# Fitting a nanobody to a sigma factor

The target is a sigma factor from Neglectibacter timonensis, or possibly one domain of it. Sigma factors direct bacterial RNA polymerase to promoters. The site of interest combines a helical face with loops near the end of the chain.

Target sequence: MVEKPKTAVLIQAARKGDRQAFTTLIGFYRQTLYATAMAITHNENNAMDAIQDTVLSMWEKLGSLKKPAYFKSWMTRILINRKLQVQVGHPAVENWGFR

Starting nanobody: QVQLQESGGGLVQAGGSLRLSCAASGNTLIGYRLGWYRQAPGKEREFVAGIRGSRTVYADSVKGRFTISRDNAKNTVYLQMNSLKPEDTAVYYCAAQSLITREDYWGQGTQVTVSS

Co-folded model of the target and the binder:
Amino acid sequence: MVEKPKTAVLIQAARKGDRQAFTTLIGFYRQTLYATAMAITHNENNAMDAIQDTVLSMWEKLGSLKKPAYFKSWMTRILINRKLQVQVGHPAVENWGFR
Amino acid sequence: QVQLQESGGGLVQAGGSLRLSCAASGNTLIGYRLGWYRQAPGKEREFVAGIRGSRTVYADSVKGRFTISRDNAKNTVYLQMNSLKPEDTAVYYCAAQSLITREDYWGQGTQVTVSS
């Protein structure tokens, strides 16, 4: 039996704000995220940036997912549509630490 | 969610090198930002190095000597430590923070001792 019912349950929980369910769900799609990001960027560092931006965007945009069945295509669209931002020069100090 | 296990610590003479490894289980590291911290006796734990995507950050005291890296296929984070000094002596901890939950996960630590 395929474990697909786990995915649907996790998607529904994440849409209700369950951050742990979302984090688990990202793990199930790790290969898809990596393969797609590498196909777009052709560079492992850029792929990892794209993946992490996508993970954050997916969390913010979960309300736009109409049905759990569309999750993979919805995720892939967010990753493909990611835009590189032109960096605006200003004095910003980045705080690198675990909060 | 994720469990971290450090290895590679030990005793080394000043000027020497060590490579620390941190193996993760329970989840993939791609949803986490990662780092190394260290704690010397009687001192507070301090940041050593962090990695998120393509970006790396180092404490001033280790810049140019230490390199953080990751191998996503092995679900492992590394700290290459070169030109070691006695002041680098500490317990080194691997850390991961979920990008979404903001929860911190820590390894148990590995001792690095640098002798003159």

Residues are numbered sequentially along each chain, not by an antibody scheme. Every structure and outcome here is a computed prediction, untested by experiment. Each step makes substitutions in the binder and is compared with the best design so far, the incumbent.

## The binder's CDR loops

The starting nanobody has no reliable placement on the target, so its residues have no known partners. What happens with Ser54Ile/Ala96Ser, which makes CDR2 greasier and CDR3 more polar? The design ranks worse. Its placement is also uncertain, so no contact explains why.

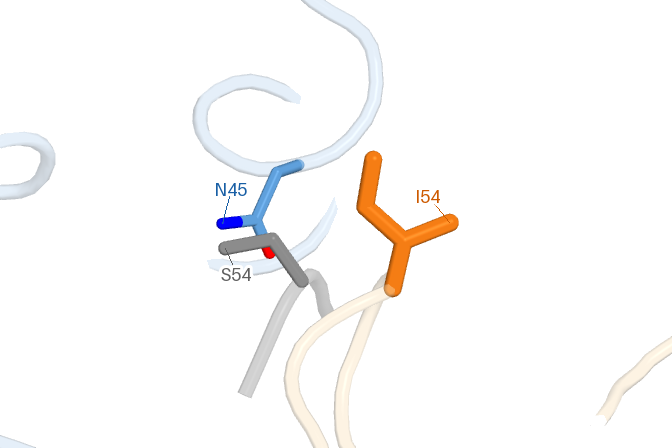
Ser54Ile near target Asn45, with the old binder laid onto the new pose; in close-ups the old side chain is gray, the new one orange and target residues blue. The close-ups each come from a single predicted structure, whose polar contacts are dashed; some don't hold up in repeat predictions, and the text doesn't count them.

What about Ile30Trp/Gly50Trp, adding large aromatic rings to CDR1 and CDR2? The ranking hardly moves, and the model still cannot dock the binder convincingly.

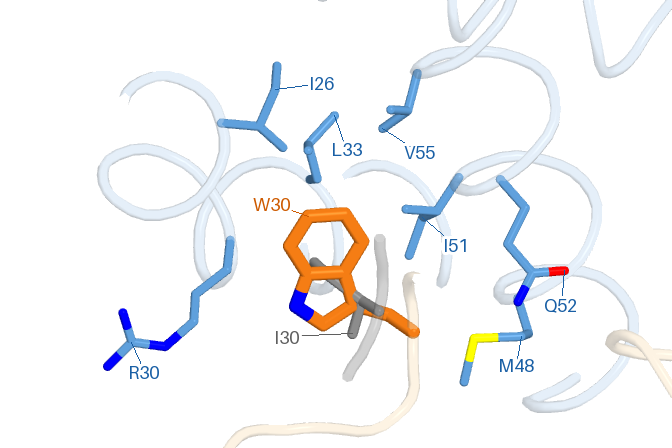
Ile30Trp, with target residues including Ile26, Arg30, Leu33 and Ile51.

How does Val57Leu/Ile100Glu fare, lengthening a CDR2 side chain and putting an acid in CDR3? By the model, it is less likely to bind. Losing a hydrophobic group at 100 may matter, but there is no dependable pose to check.

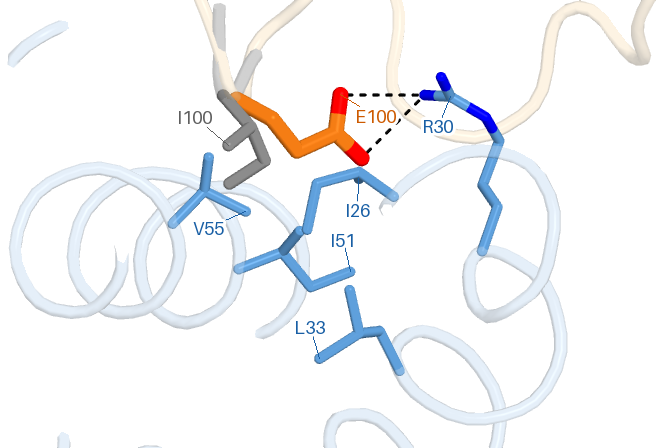
Ile100Glu, with the old binder laid onto the new pose, near target Ile26, Arg30, Leu33, Ile51 and Val55.

What does Gly53Tyr do, replacing a flexible CDR2 glycine with a ring? It ranks worse than the incumbent, and the tyrosine has no contacts that can be trusted.

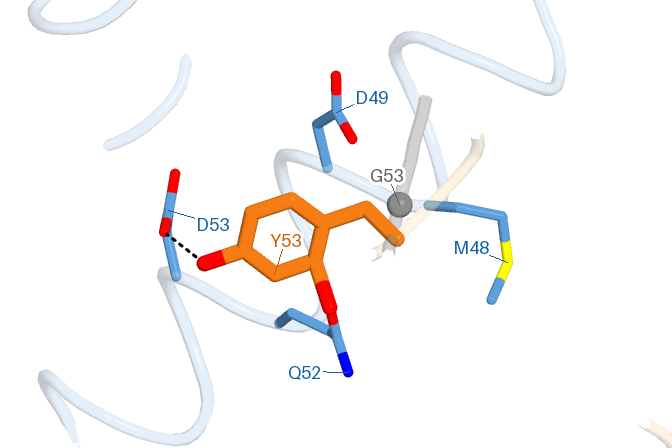
Gly53Tyr, with target Met48, Asp49, Gln52 and Asp53.

And Ser54Tyr/Arg55His, which puts rings at the next two positions? This is expected to reduce affinity. Both bulkier replacements for Ser54 have now fared poorly, though each came with another substitution.

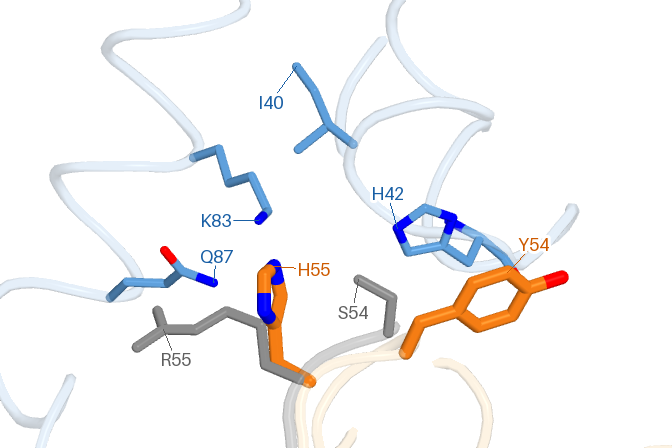
Ser54Tyr/Arg55His, with the old binder laid onto the new pose, near target Ile40, His42, Lys83 and Gln87.

What does Ile30Trp do alone? It ranks level with the incumbent. The larger hydrophobic surface is tolerated but does not settle the binder into place.

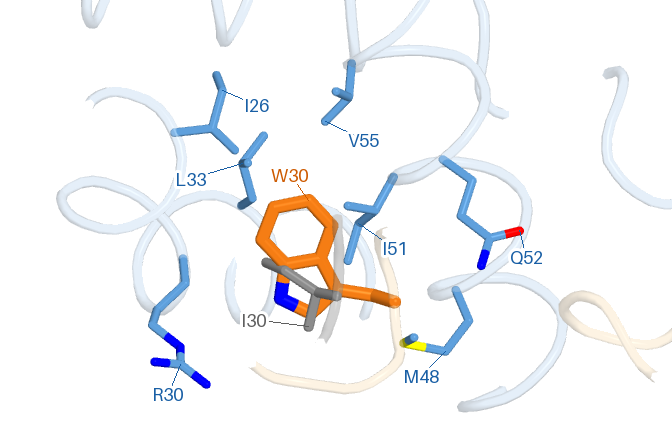
Ile30Trp, with target residues including Ile26, Arg30, Met48 and Ile51.

## CDR1 and its companion loops

How does CDR1 take Ile30Asp/Gly35Met, an acid at 30 and a longer side chain at 35? The pair ranks worse. With the docking unresolved, either could be responsible.

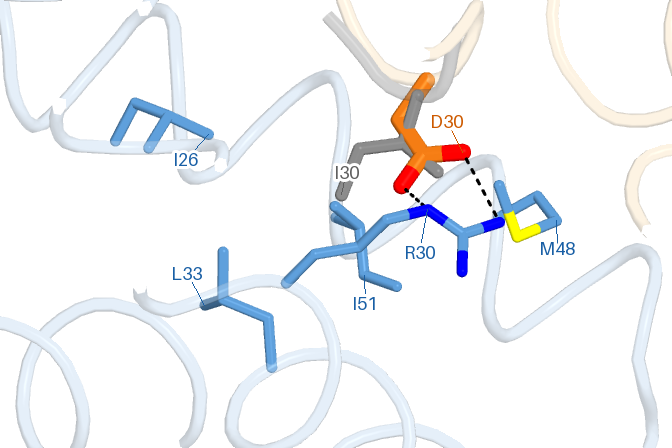
Ile30Asp, with target Ile26, Arg30, Leu33, Met48 and Ile51.

What of Ile30Glu/Gln97Arg, a longer acid in CDR1 and a positive charge in CDR3? The model rates it less likely to bind. Position 30 may dislike acids, although neither acid is tested alone.

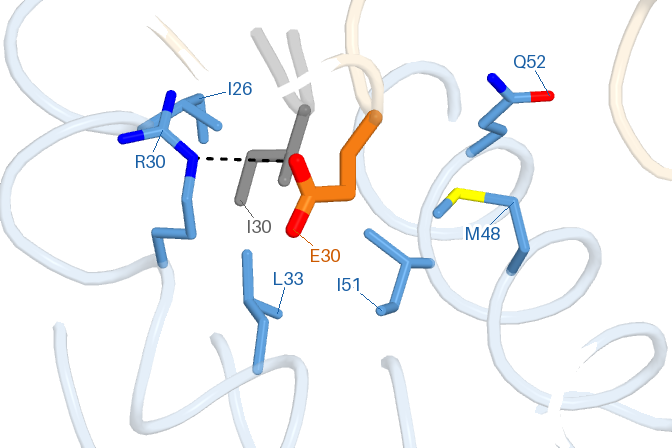
Ile30Glu, with target residues including Arg30, Leu33, Ile51 and Gln52.

Does Asn27Gln/Tyr105Ser matter, extending a CDR1 amide and removing a CDR3 ring? Predicted affinity is about unchanged, and the binder's position stays in doubt.

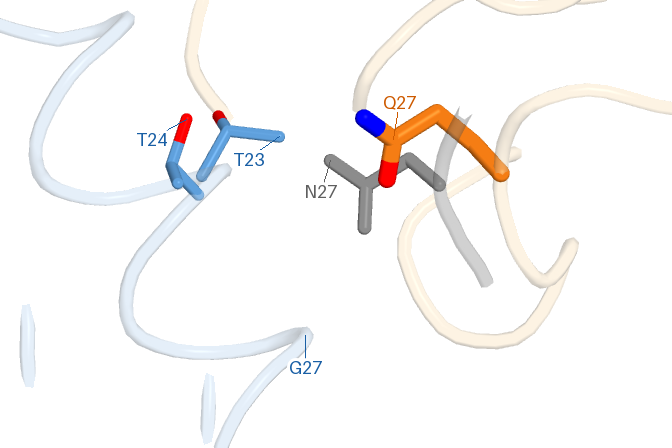
Asn27Gln, with target Thr23, Thr24 and Gly27.

What follows from Gly53His/Gln97Phe, which brings rings to CDR2 and CDR3? The variant ranks worse, again without a credible interface to interpret.

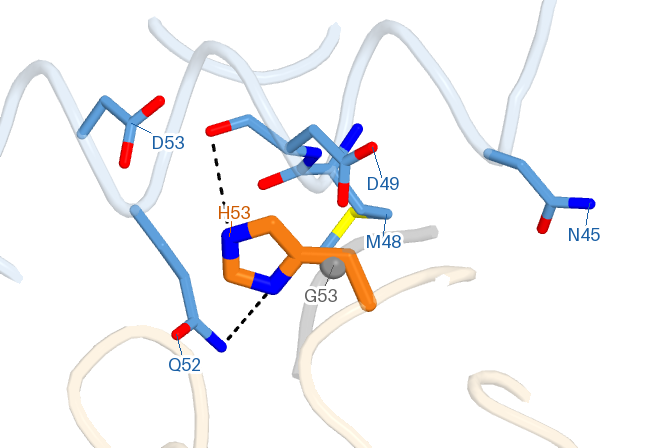
Gly53His, with target Asn45, Met48, Asp49, Gln52 and Asp53.

The incumbent is still the starting sequence, with no assigned contacts. What happens with Ile30Trp/Asp104Tyr, which also swaps a CDR3 acid for a ring? It ranks better and becomes the incumbent.

The model now places the binder with confidence. Its Trp30 lies against target Arg30, Tyr34, Met48 and Ile51, a largely nonpolar patch where even the arginine offers a hydrocarbon stem. Binder Tyr104 rests on target Phe98. Since Ile30Trp alone changed little, Asp104Tyr makes the difference, though it may need the tryptophan. A plausible reason is that a phenylalanine ring suits a nonpolar neighbor better than a charged one.

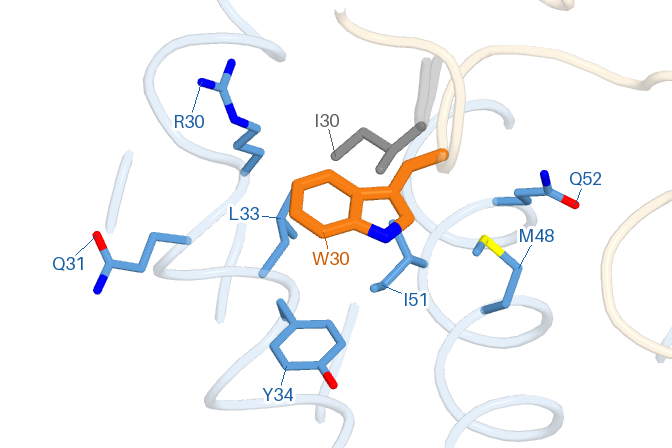
Ile30Trp, with target residues including Arg30, Tyr34, Met48 and Ile51.

## CDR2 and CDR3 along the helical face

Binder Val57 touches target Trp96. Binder Ile100 nestles against target Arg19, Phe22 and Val55, and its backbone hydrogen-bonds to Arg19. What does enlarging both with Val57Ile/Ile100Trp do? The design ranks far worse, and its placement becomes unreliable. Tryptophan may be too large for the space that isoleucine fills, but the change at 57 could contribute.

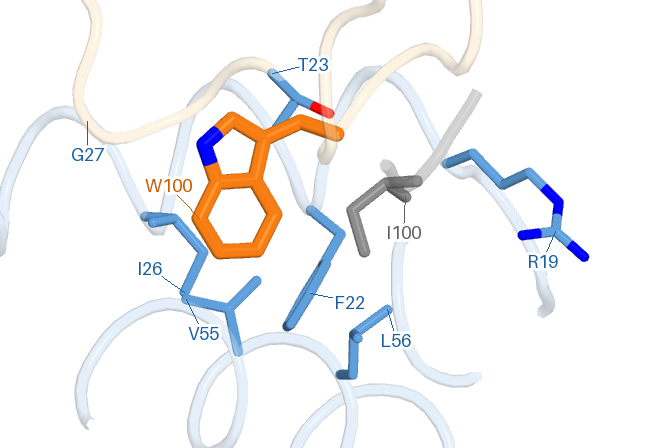
Ile100Trp, with the variant laid onto the earlier design's pose, near target residues including Arg19, Phe22 and Val55.

In the incumbent, binder Gly53 only grazes target Met48, Asp49 and Gln52. What does Gly53Tyr do in this background? It is expected to enhance affinity greatly, and it joins Trp30 and Tyr104 in the new incumbent.

The tyrosine lies across target Asn45, Met48 and Gln52, while its backbone hydrogen-bonds to Asp49. Other binder residues gain polar contacts: Arg52 forms a salt bridge with target Glu94, and Ser54 hydrogen-bonds to target Asn46. Framework Asn72 gives up its contact with target Glu44 and gains a hydrogen bond to Asn45.

The ring probably covers surface that glycine left open and helps seat CDR2. Yet the same substitution ranked worse in the starting sequence, so its benefit appears to depend on the anchoring supplied at 30 and 104.

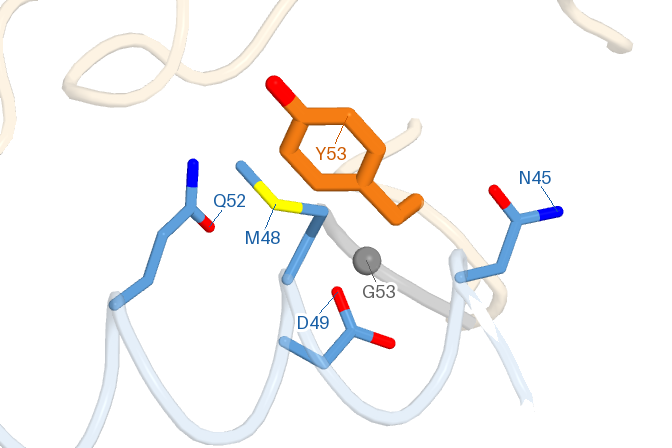
Gly53Tyr, with target Asn45, Met48, Asp49 and Gln52.

Binder Arg52 now forms salt bridges with target Asp53 and Glu94, hydrogen-bonds to Gln52 and touches Val93, while its neighbor Tyr53 covers the helix. What if the ring moves one place back, with Arg52Trp/Tyr53Ala? By the model, the variant is far less likely to bind, and no firm pose remains. Tryptophan cannot pair with acids as arginine does, and alanine offers little surface, so either loss could explain it.

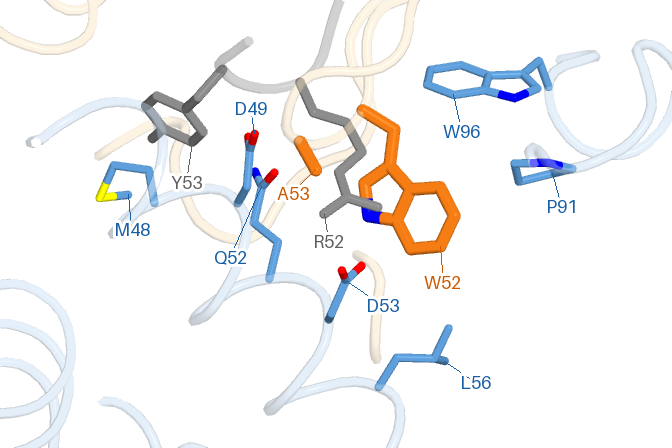
Arg52Trp/Tyr53Ala, with target residues including Met48, Asp49, Gln52 and Asp53.

How about Tyr53Ser/Ile100Asp, placing small polar groups where the binder meets target Asn45, Met48 and Gln52 on one side and Arg19, Phe22 and Val55 on the other? It ranks far worse, and the model no longer settles on an interface. Aspartate might in principle pair with Arg19, but any such gain seems outweighed by lost packing at one or both positions.

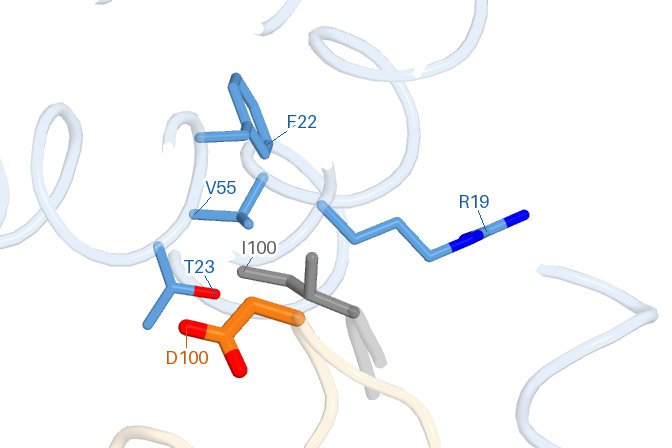
Ile100Asp, with the variant laid onto the earlier design's pose, near target Arg19, Phe22, Thr23 and Val55.

## CDR1 and the contacts around it

Binder Tyr32 hydrogen-bonds through its backbone to target Gln52, which Tyr53 also touches. What comes of Tyr32Asp/Tyr53Ile? A large drop in affinity is predicted, and the docking turns uncertain. Aspartate keeps the backbone atoms but might unsettle the loop or be repelled by the target's acids. Branched isoleucine may also be a poor stand-in for a flat ring. The two effects cannot be separated.

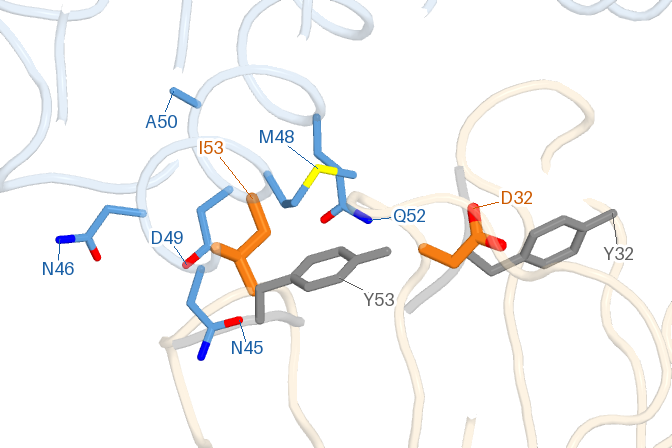
Tyr32Asp/Tyr53Ile, with the variant laid onto the earlier design's pose, near target residues including Asn45, Met48, Asp49 and Gln52.

Binder Gly31 brushes target Gln52, and binder Tyr104 sits on target Phe98. What is the effect of two valines, Gly31Val/Tyr104Val? The design ranks far better and becomes the incumbent.

Val31 makes only glancing contact with target Ile26 and Gln52, and Val104 keeps the contact with Phe98. Elsewhere, binder Thr28 now meets target Thr23, and binder Trp30 reaches target Leu33. Valine may stiffen CDR1 in a useful shape, or the smaller group at 104 may let the binder settle more closely. Neither substitution is tested alone, but position 104 evidently does not need a ring.

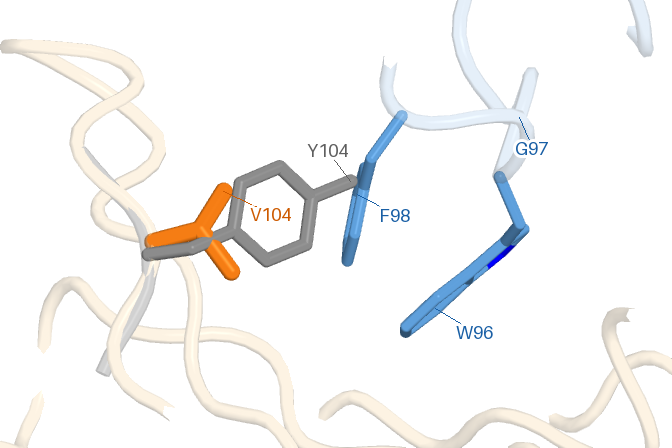
Tyr104Val, with target Trp96, Gly97 and Phe98.

## The whole interface

This design is the best overall. It carries Ile30Trp/Gly31Val/Gly53Tyr/Asp104Val, ranks far better than the start and has a confidently predicted interface.

Final nanobody: QVQLQESGGGLVQAGGSLRLSCAASGNTLWVYRLGWYRQAPGKEREFVAGIRYSRTVYADSVKGRFTISRDNAKNTVYLQMNSLKPEDTAVYYCAAQSLITREVYWGQGTQVTVSS

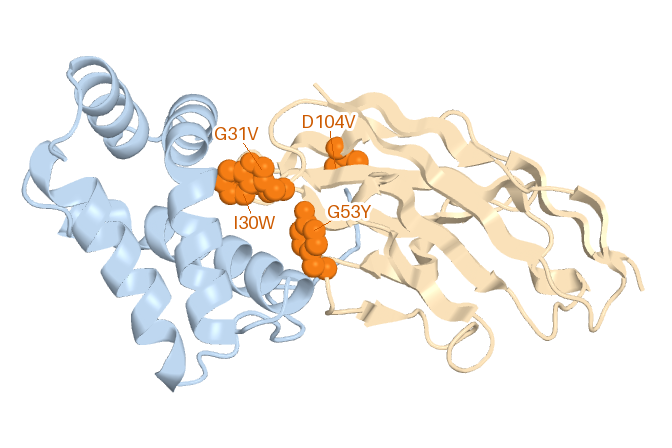
The final complex, with the target pale blue, the binder pale orange and side chains that differ from the start as orange spheres.

On the target's helices, the predictions favor nonpolar anchors. Binder Trp30 covers target Ile26, Arg30, Leu33 and Ile51, while binder Ile100 fits against Arg19, Phe22 and Val55. With the binder anchored, tyrosine at 53 suits the surface formed by target Asn45, Met48 and Gln52.

The neighboring acidic patch calls for positive charge and hydrogen bonding. Binder Arg52 pairs with target Asp49, Asp53 and Glu94, and the small Ser54 bonds to target Asn46 and Asp49.

The target's aromatic tail is matched by hydrophobic partners. Its Trp96 meets binder Phe47, Val57 and the side chain of Arg33. Its Phe98 meets binder Tyr37, Gln97, Trp106 and position 104, where valine or tyrosine serves.

The predictions argue against acids at binder positions 30, 32, 100 and 104, tryptophan at 100, bulk at 54, and giving up Arg52 or an established Tyr53. Most of these warnings come from paired substitutions, so they are tentative. Above all, the predictions favor combining anchors, since a ring that does nothing or harms alone can suit a binder held elsewhere.